Minibinder variants against the arsenate reductase ArsC

The starting design was a 94-residue helical minibinder that sat with its second and third helices against a short helix and the flanking loops of ArsC, an arsenate reductase from an unclassified Microbulbifer.

Target sequence: MKSVLVLCTGNSCRSIMAEALINTLAEEKYIAKSAGSAPVGFVHPKSIEVLKQHGIDTKELHSKSWDEFQGMHFDVVISVCDQNDSKPCPLFFGKHKKLNWNTPDPDKKEGTGDEIKAAFKKTFNFLKSKIEEELL

Starting binder sequence: QSIDEILERFEQRIEEDDIIARQFARLLRRAAAGDRRAVSQLRELRRVLRDDMTPRQLEAAREVIELVAEPGPERDERALRAAVRRVVAALAEQ

Binder helix 3 covered target F42 and P45 with E44, L45, V48 and L49. From helix 2, Q23 and R26 hydrogen-bonded to the target backbone, while I19 and I20 rested on target I48 and P45, respectively. In the preceding binder loop, E16 and D17 met target K59 and K52.

All structures and effects described here came from computational prediction, and none was measured. Each variant was compared with its parent sequence, the best design up to that point.

The first variant was I19S+D52E. Binder I19 lay against target I48, T58 and K59, and binder D52 only grazed target P45 and K46. The pair was predicted to be damaging. E52 formed a salt bridge with target K46, but S19 had no lasting contact, suggesting that the new charge pair could not make up for the lost packing.

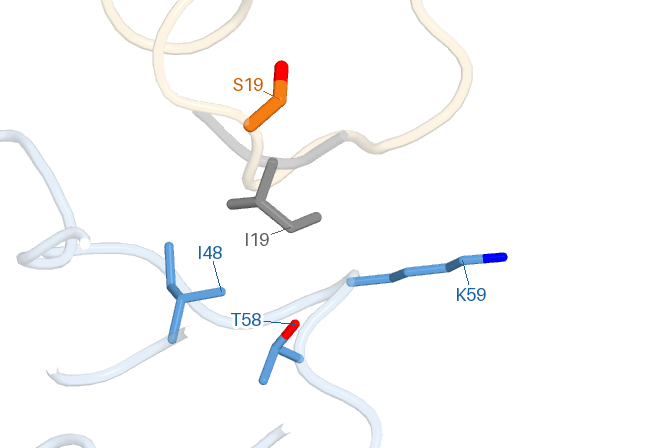
I19S beside target I48, T58 and K59, with the old side chain in gray, the new one in orange and target residues in blue. Throughout, dashed lines are the polar contacts of just the one model drawn; the description keeps to bonds found in a majority of the models.

L45V+D52Q shortened a binder leucine that rested on target F42 and neutralized the aspartate near target P45 and K46. This was predicted to be severely damaging, and the binder could not be placed reliably. Valine has less reach than leucine and suits helices less well, though its effect was not separated from that of D52Q.

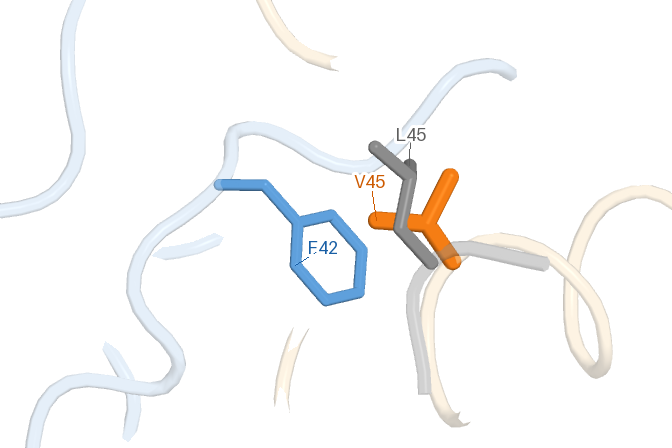
Binder replacement L45V next to target F42.

In Q23F+E44M, both original residues leaned on target F42, and Q23 also contacted target V43 and hydrogen-bonded to its backbone. The prediction was strongly damaging, with no dependable binding arrangement. Phenylalanine cannot form that hydrogen bond, so extra hydrophobic surface may have been a poor trade.

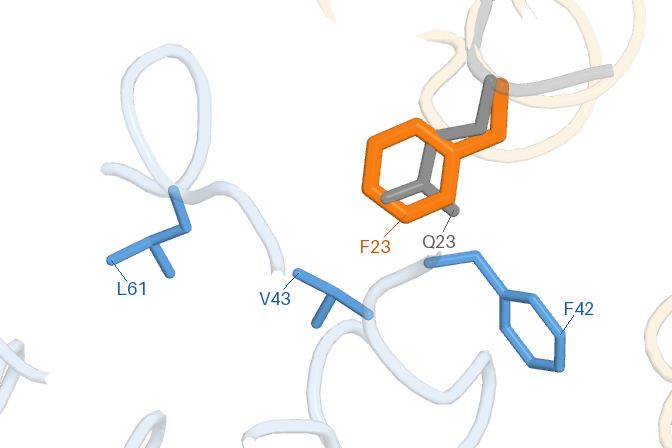
Q23F laid onto the parent's pose, with target F42, V43 and L61.

R26M+L45A replaced the arginine bonded to the backbone of target G41 and the leucine against target F42. It was predicted to be highly damaging and left the binder's position uncertain. Methionine lacks the donor groups of arginine, and alanine fills far less space than leucine, so either loss could have contributed.

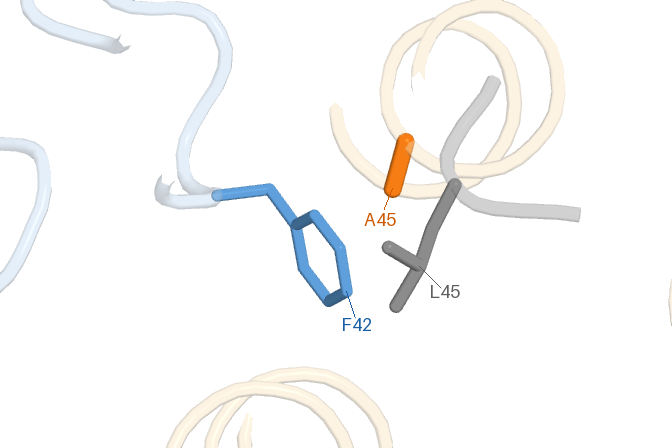
Binder replacement L45A with target F42.

Next came L27Y+L49Q. Binder L27 lay at the fringe of target G41 and F42, while L49 sat on target P45. The variant was predicted to be very damaging, and no trustworthy complex emerged. Glutamine may be too polar a partner for the proline ring, or tyrosine too bulky beside the target loop.

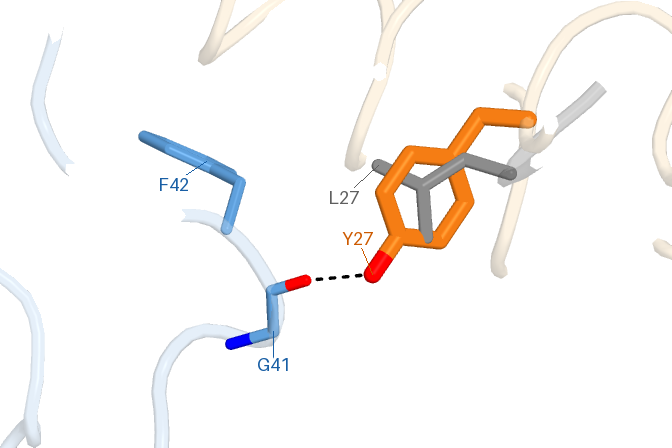
L27Y near target G41 and F42.

D17Y+I19T altered the aspartate that held target K52 through a salt bridge and a backbone hydrogen bond, along with the isoleucine on target I48, T58 and K59. The combination was predicted to be severely damaging. T19 still touched target I48 and hydrogen-bonded to T58, but Y17 found no stable partner. Losing the links to target K52 and some of the neighboring packing was a plausible cause.

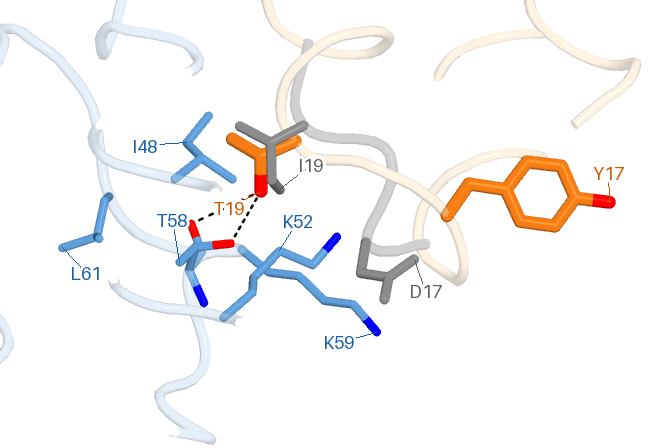
I19T and D17Y among target I48, K52, T58, K59 and L61.

Q41N+V48T made two conservative replacements in helix 3. Binder Q41 contacted target V40 and bonded to its backbone, and V48 covered target F42 and P45. The predicted effect was strongly damaging. The shorter N41 only skimmed the target loop, while T48 touched target F42, H44 and P45. The cost probably came from the missing hydrogen bond, a hydroxyl placed against nonpolar rings, or both.

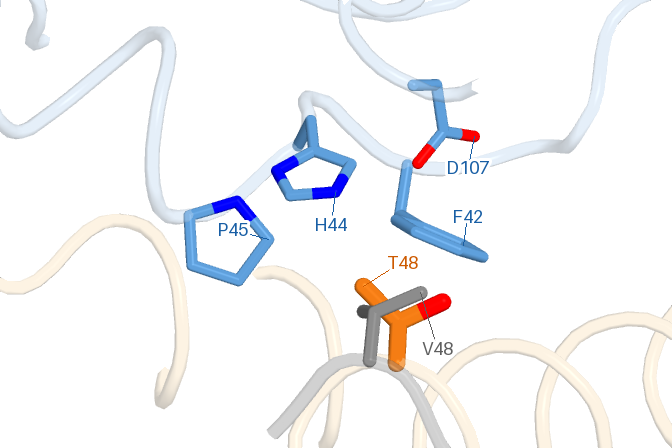
V48T with target F42, H44, P45 and D107.

I19G+E44A removed the binder side chain lying on target I48, T58 and K59 and trimmed the glutamate against target F42. It was predicted to be damaging. A44 still reached F42, whereas G19 made no consistent contact. As with serine, a small residue at binder position 19 seemed to leave useful target surface unoccupied.

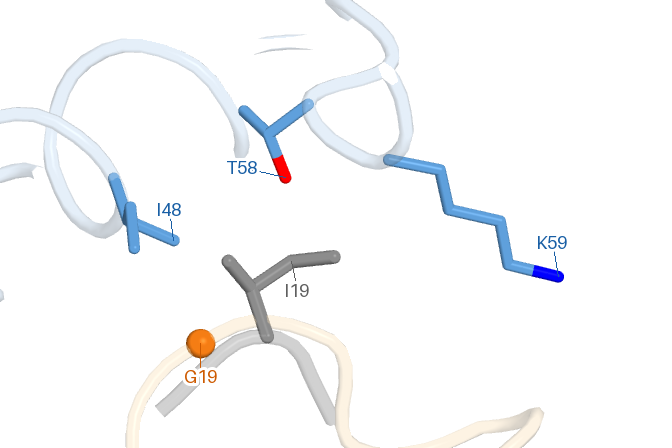
I19G opposite target I48, T58 and K59.

D17W+L45I exchanged the acidic partner of target K52 for tryptophan and the leucine on target F42 for its isomer. The result was predicted to be heavily damaging, without a well-defined pose. Tryptophan cannot make a salt bridge, and the branching of isoleucine may fit poorly against F42, but the two effects could not be told apart.

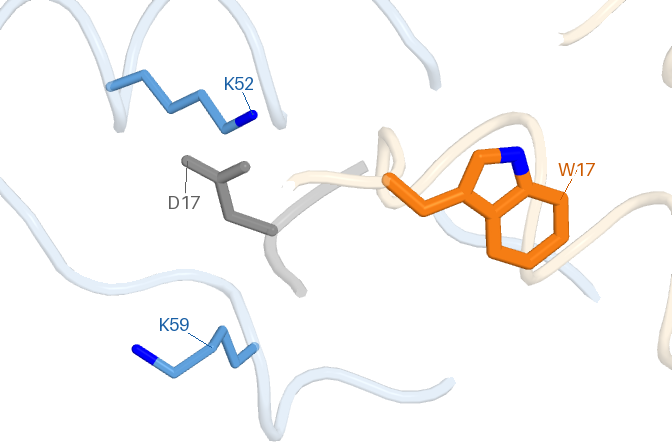
D17W superimposed on the parent's pose, near target K52 and K59.

Q23Y+R47H changed the glutamine that lay on target F42 and V43 and bonded to the V43 backbone, plus an arginine with no regular target contact. This variant was predicted to be severely damaging, and its placement was unreliable. The resemblance to the Q23F variant suggested that an aromatic ring could not stand in for the amide.

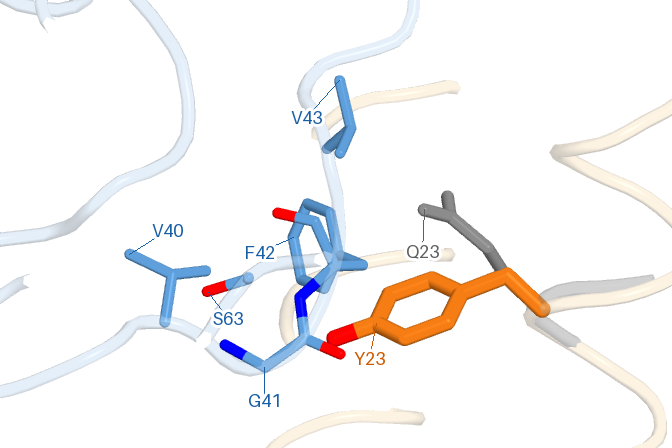
Q23Y laid onto the parent's pose, with target V40, G41, F42, V43 and S63.

I19K+A21R put two positive charges on helix 2, where I19 touched target I48, T58 and K59 and A21 had no settled contact. The pair was predicted to be advantageous and became the parent sequence. K19 kept the packing on target I48 and T58 and hydrogen-bonded to the backbone of T58, K59 and L61. Lysine likely suited the site because its carbon chain can pack while its amine reaches exposed loop carbonyls. R21 stayed off the target, though an indirect contribution remained possible.

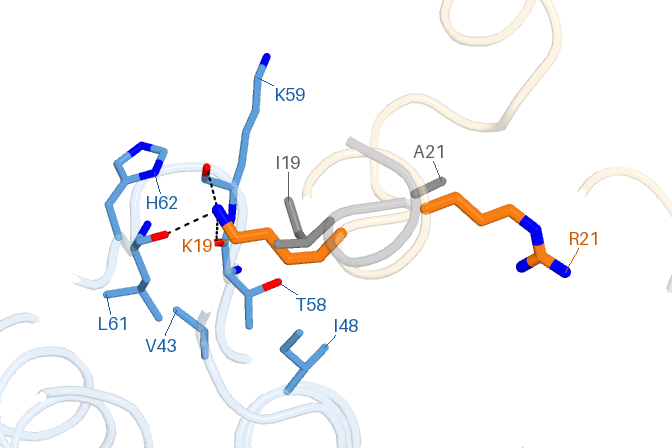
I19K and A21R with target V43, I48, T58, K59, L61 and H62.

On this parent, E16Y+L45S replaced a glutamate that now both touched target K59 and formed a salt bridge with it, and the leucine on target F42. The change was predicted to be highly damaging. Y16 and S45 still touched the same partners, but the salt bridge was gone. Binder Q41 gained a hydrogen bond to the target P39 backbone, and binder D52 settled against target P45. These gains apparently did not offset the lost charge pair and thinner hydrophobic cover.

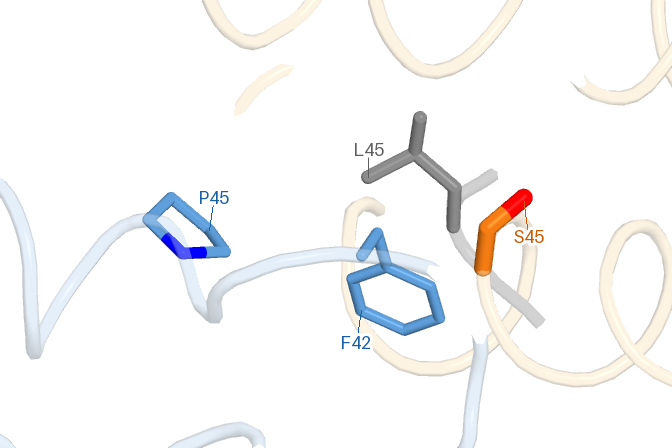
L45S beside target F42 and P45.

K19R+I20K changed the lysine bonded to the backbone of target T58, K59 and L61 and the isoleucine on target P45. It was predicted to be damaging. R19 bonded to T58 and L61 but not K59, K20 stayed on P45, and binder D17 regained a salt bridge with target K52. The broad tip of arginine may have fitted the loop less well, or a charge beside the proline may have been unfavorable.

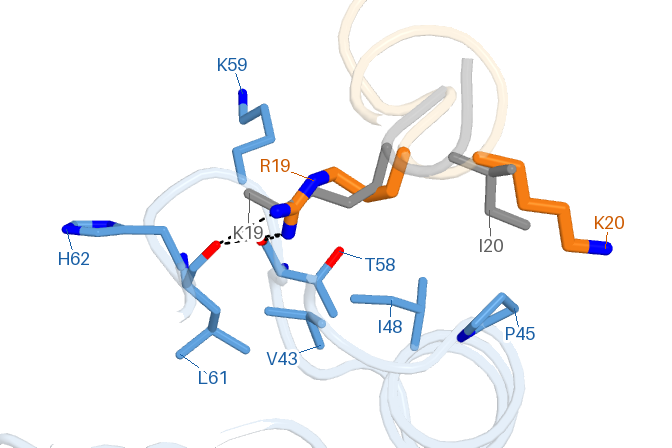
K19R and I20K with target residues including P45, I48, T58, K59 and L61.

Q23H+L27G replaced the glutamine bonded to target V43 and the leucine that brushed target G41 and F42. The prediction was very damaging, with no clear docking position. Histidine can form hydrogen bonds but may not reproduce the geometry of glutamine, and glycine could have loosened helix 2.

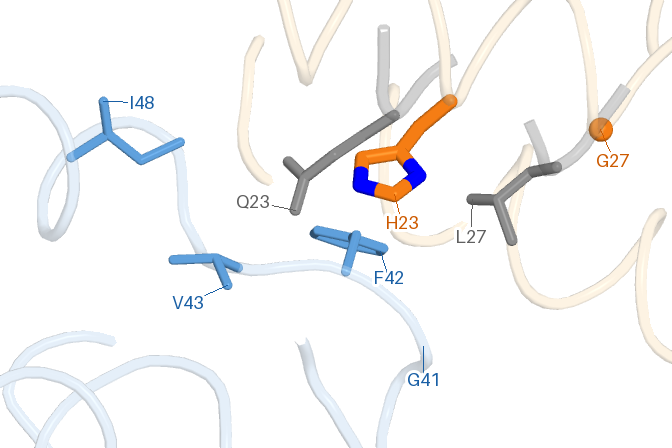
Q23H and L27G near target G41, F42, V43 and I48.

In D17M+L27P, the original aspartate made a backbone hydrogen bond to target K52, and the leucine lightly touched target G41 and F42. The variant was predicted to be severely damaging and gave no reliable complex. Proline within helix 2 probably disturbed the fold, although removing the acid near target K52 could also have mattered.

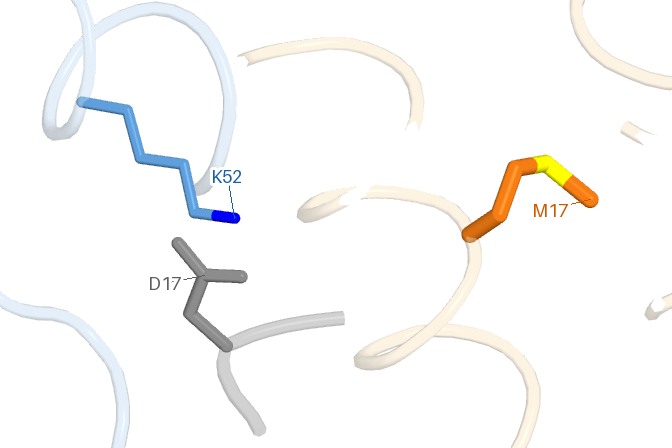
D17M placed on the parent's pose, next to target K52.

R26E+E44R reversed two binder charges. R26 by now only grazed target G41, while E44 lay on target F42 with its negative charge close to target D107. The swap was predicted to be advantageous and was carried forward. R44 lay across target V40 and F42 and formed a salt bridge with D107. E26 had no persistent target contact, and binder K19 lost its packing on target T58. Turning repulsion into attraction was the likeliest explanation, although E44R was never tested alone.

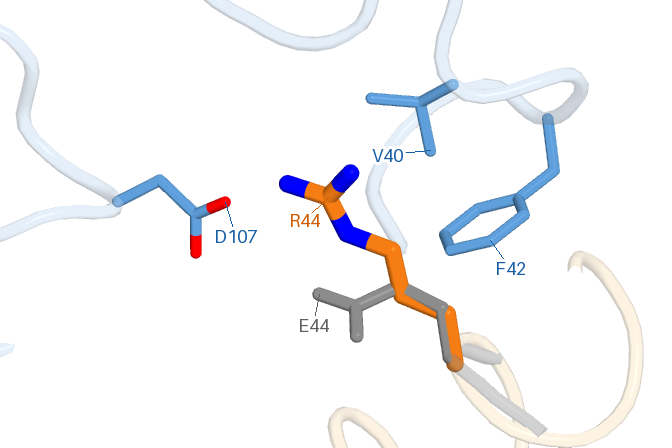
E44R with target V40, F42 and D107.

R50E+L67A changed residues in binder helices 3 and 4, neither of which regularly touched the target. The replacements were predicted to be tolerated, with essentially no change, and the parent sequence was retained. Neither new side chain engaged the target, which probably explained the neutral result.

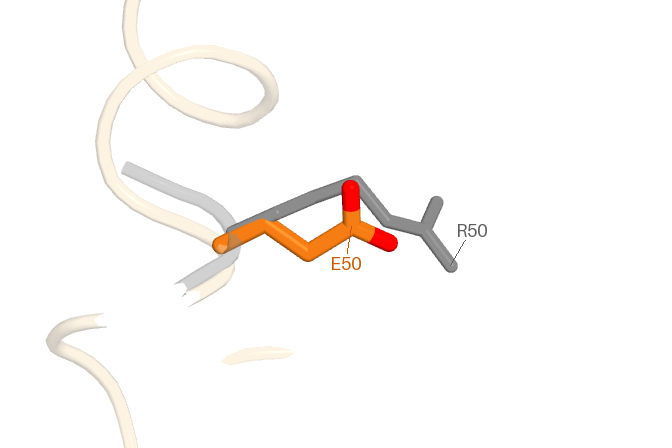
Binder replacement R50E, with no target residue close enough to be drawn.

The best design overall was I19K+A21R+R26E+E44R. Together these replacements were predicted to be strongly advantageous relative to the start, and the interface was modelled with confidence.

Final binder sequence: QSIDEILERFEQRIEEDDKIRRQFAELLRRAAAGDRRAVSQLRRLRRVLRDDMTPRQLEAAREVIELVAEPGPERDERALRAAVRRVVAALAEQ

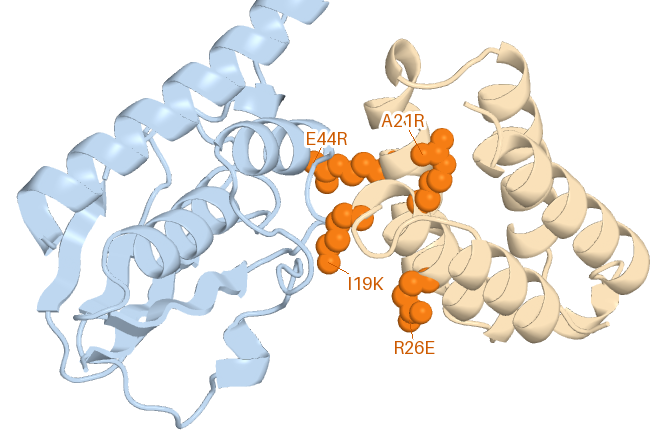
The whole final complex, with the target in pale blue, the binder in pale orange and the side chains of I19K+A21R+R26E+E44R as orange spheres.

The predictions favored a binder that covered target F42 and P45 with aliphatic side chains, supplied here by I20, L27, L45, V48 and L49. Around that patch they favored hydrogen bonds to exposed loop backbone, with glutamine at binder position 23 reaching target V43, and lysine at position 19 reaching target K59 and L61 while resting on I48. They also favored matched charges at the rim: arginine at binder position 44 facing target D107, and acidic residues at positions 16 and 17 near target K59 and K52. Binder Q41 completed the edge against target V40 and G41.

The variants that fared poorly in prediction carried small residues at binder position 19, rings at position 23, substitutes for D17 or L45, polar groups on the hydrophobic patch, or glycine or proline within helix 2. Because replacements always came in pairs, these were patterns to avoid rather than established effects of single residues.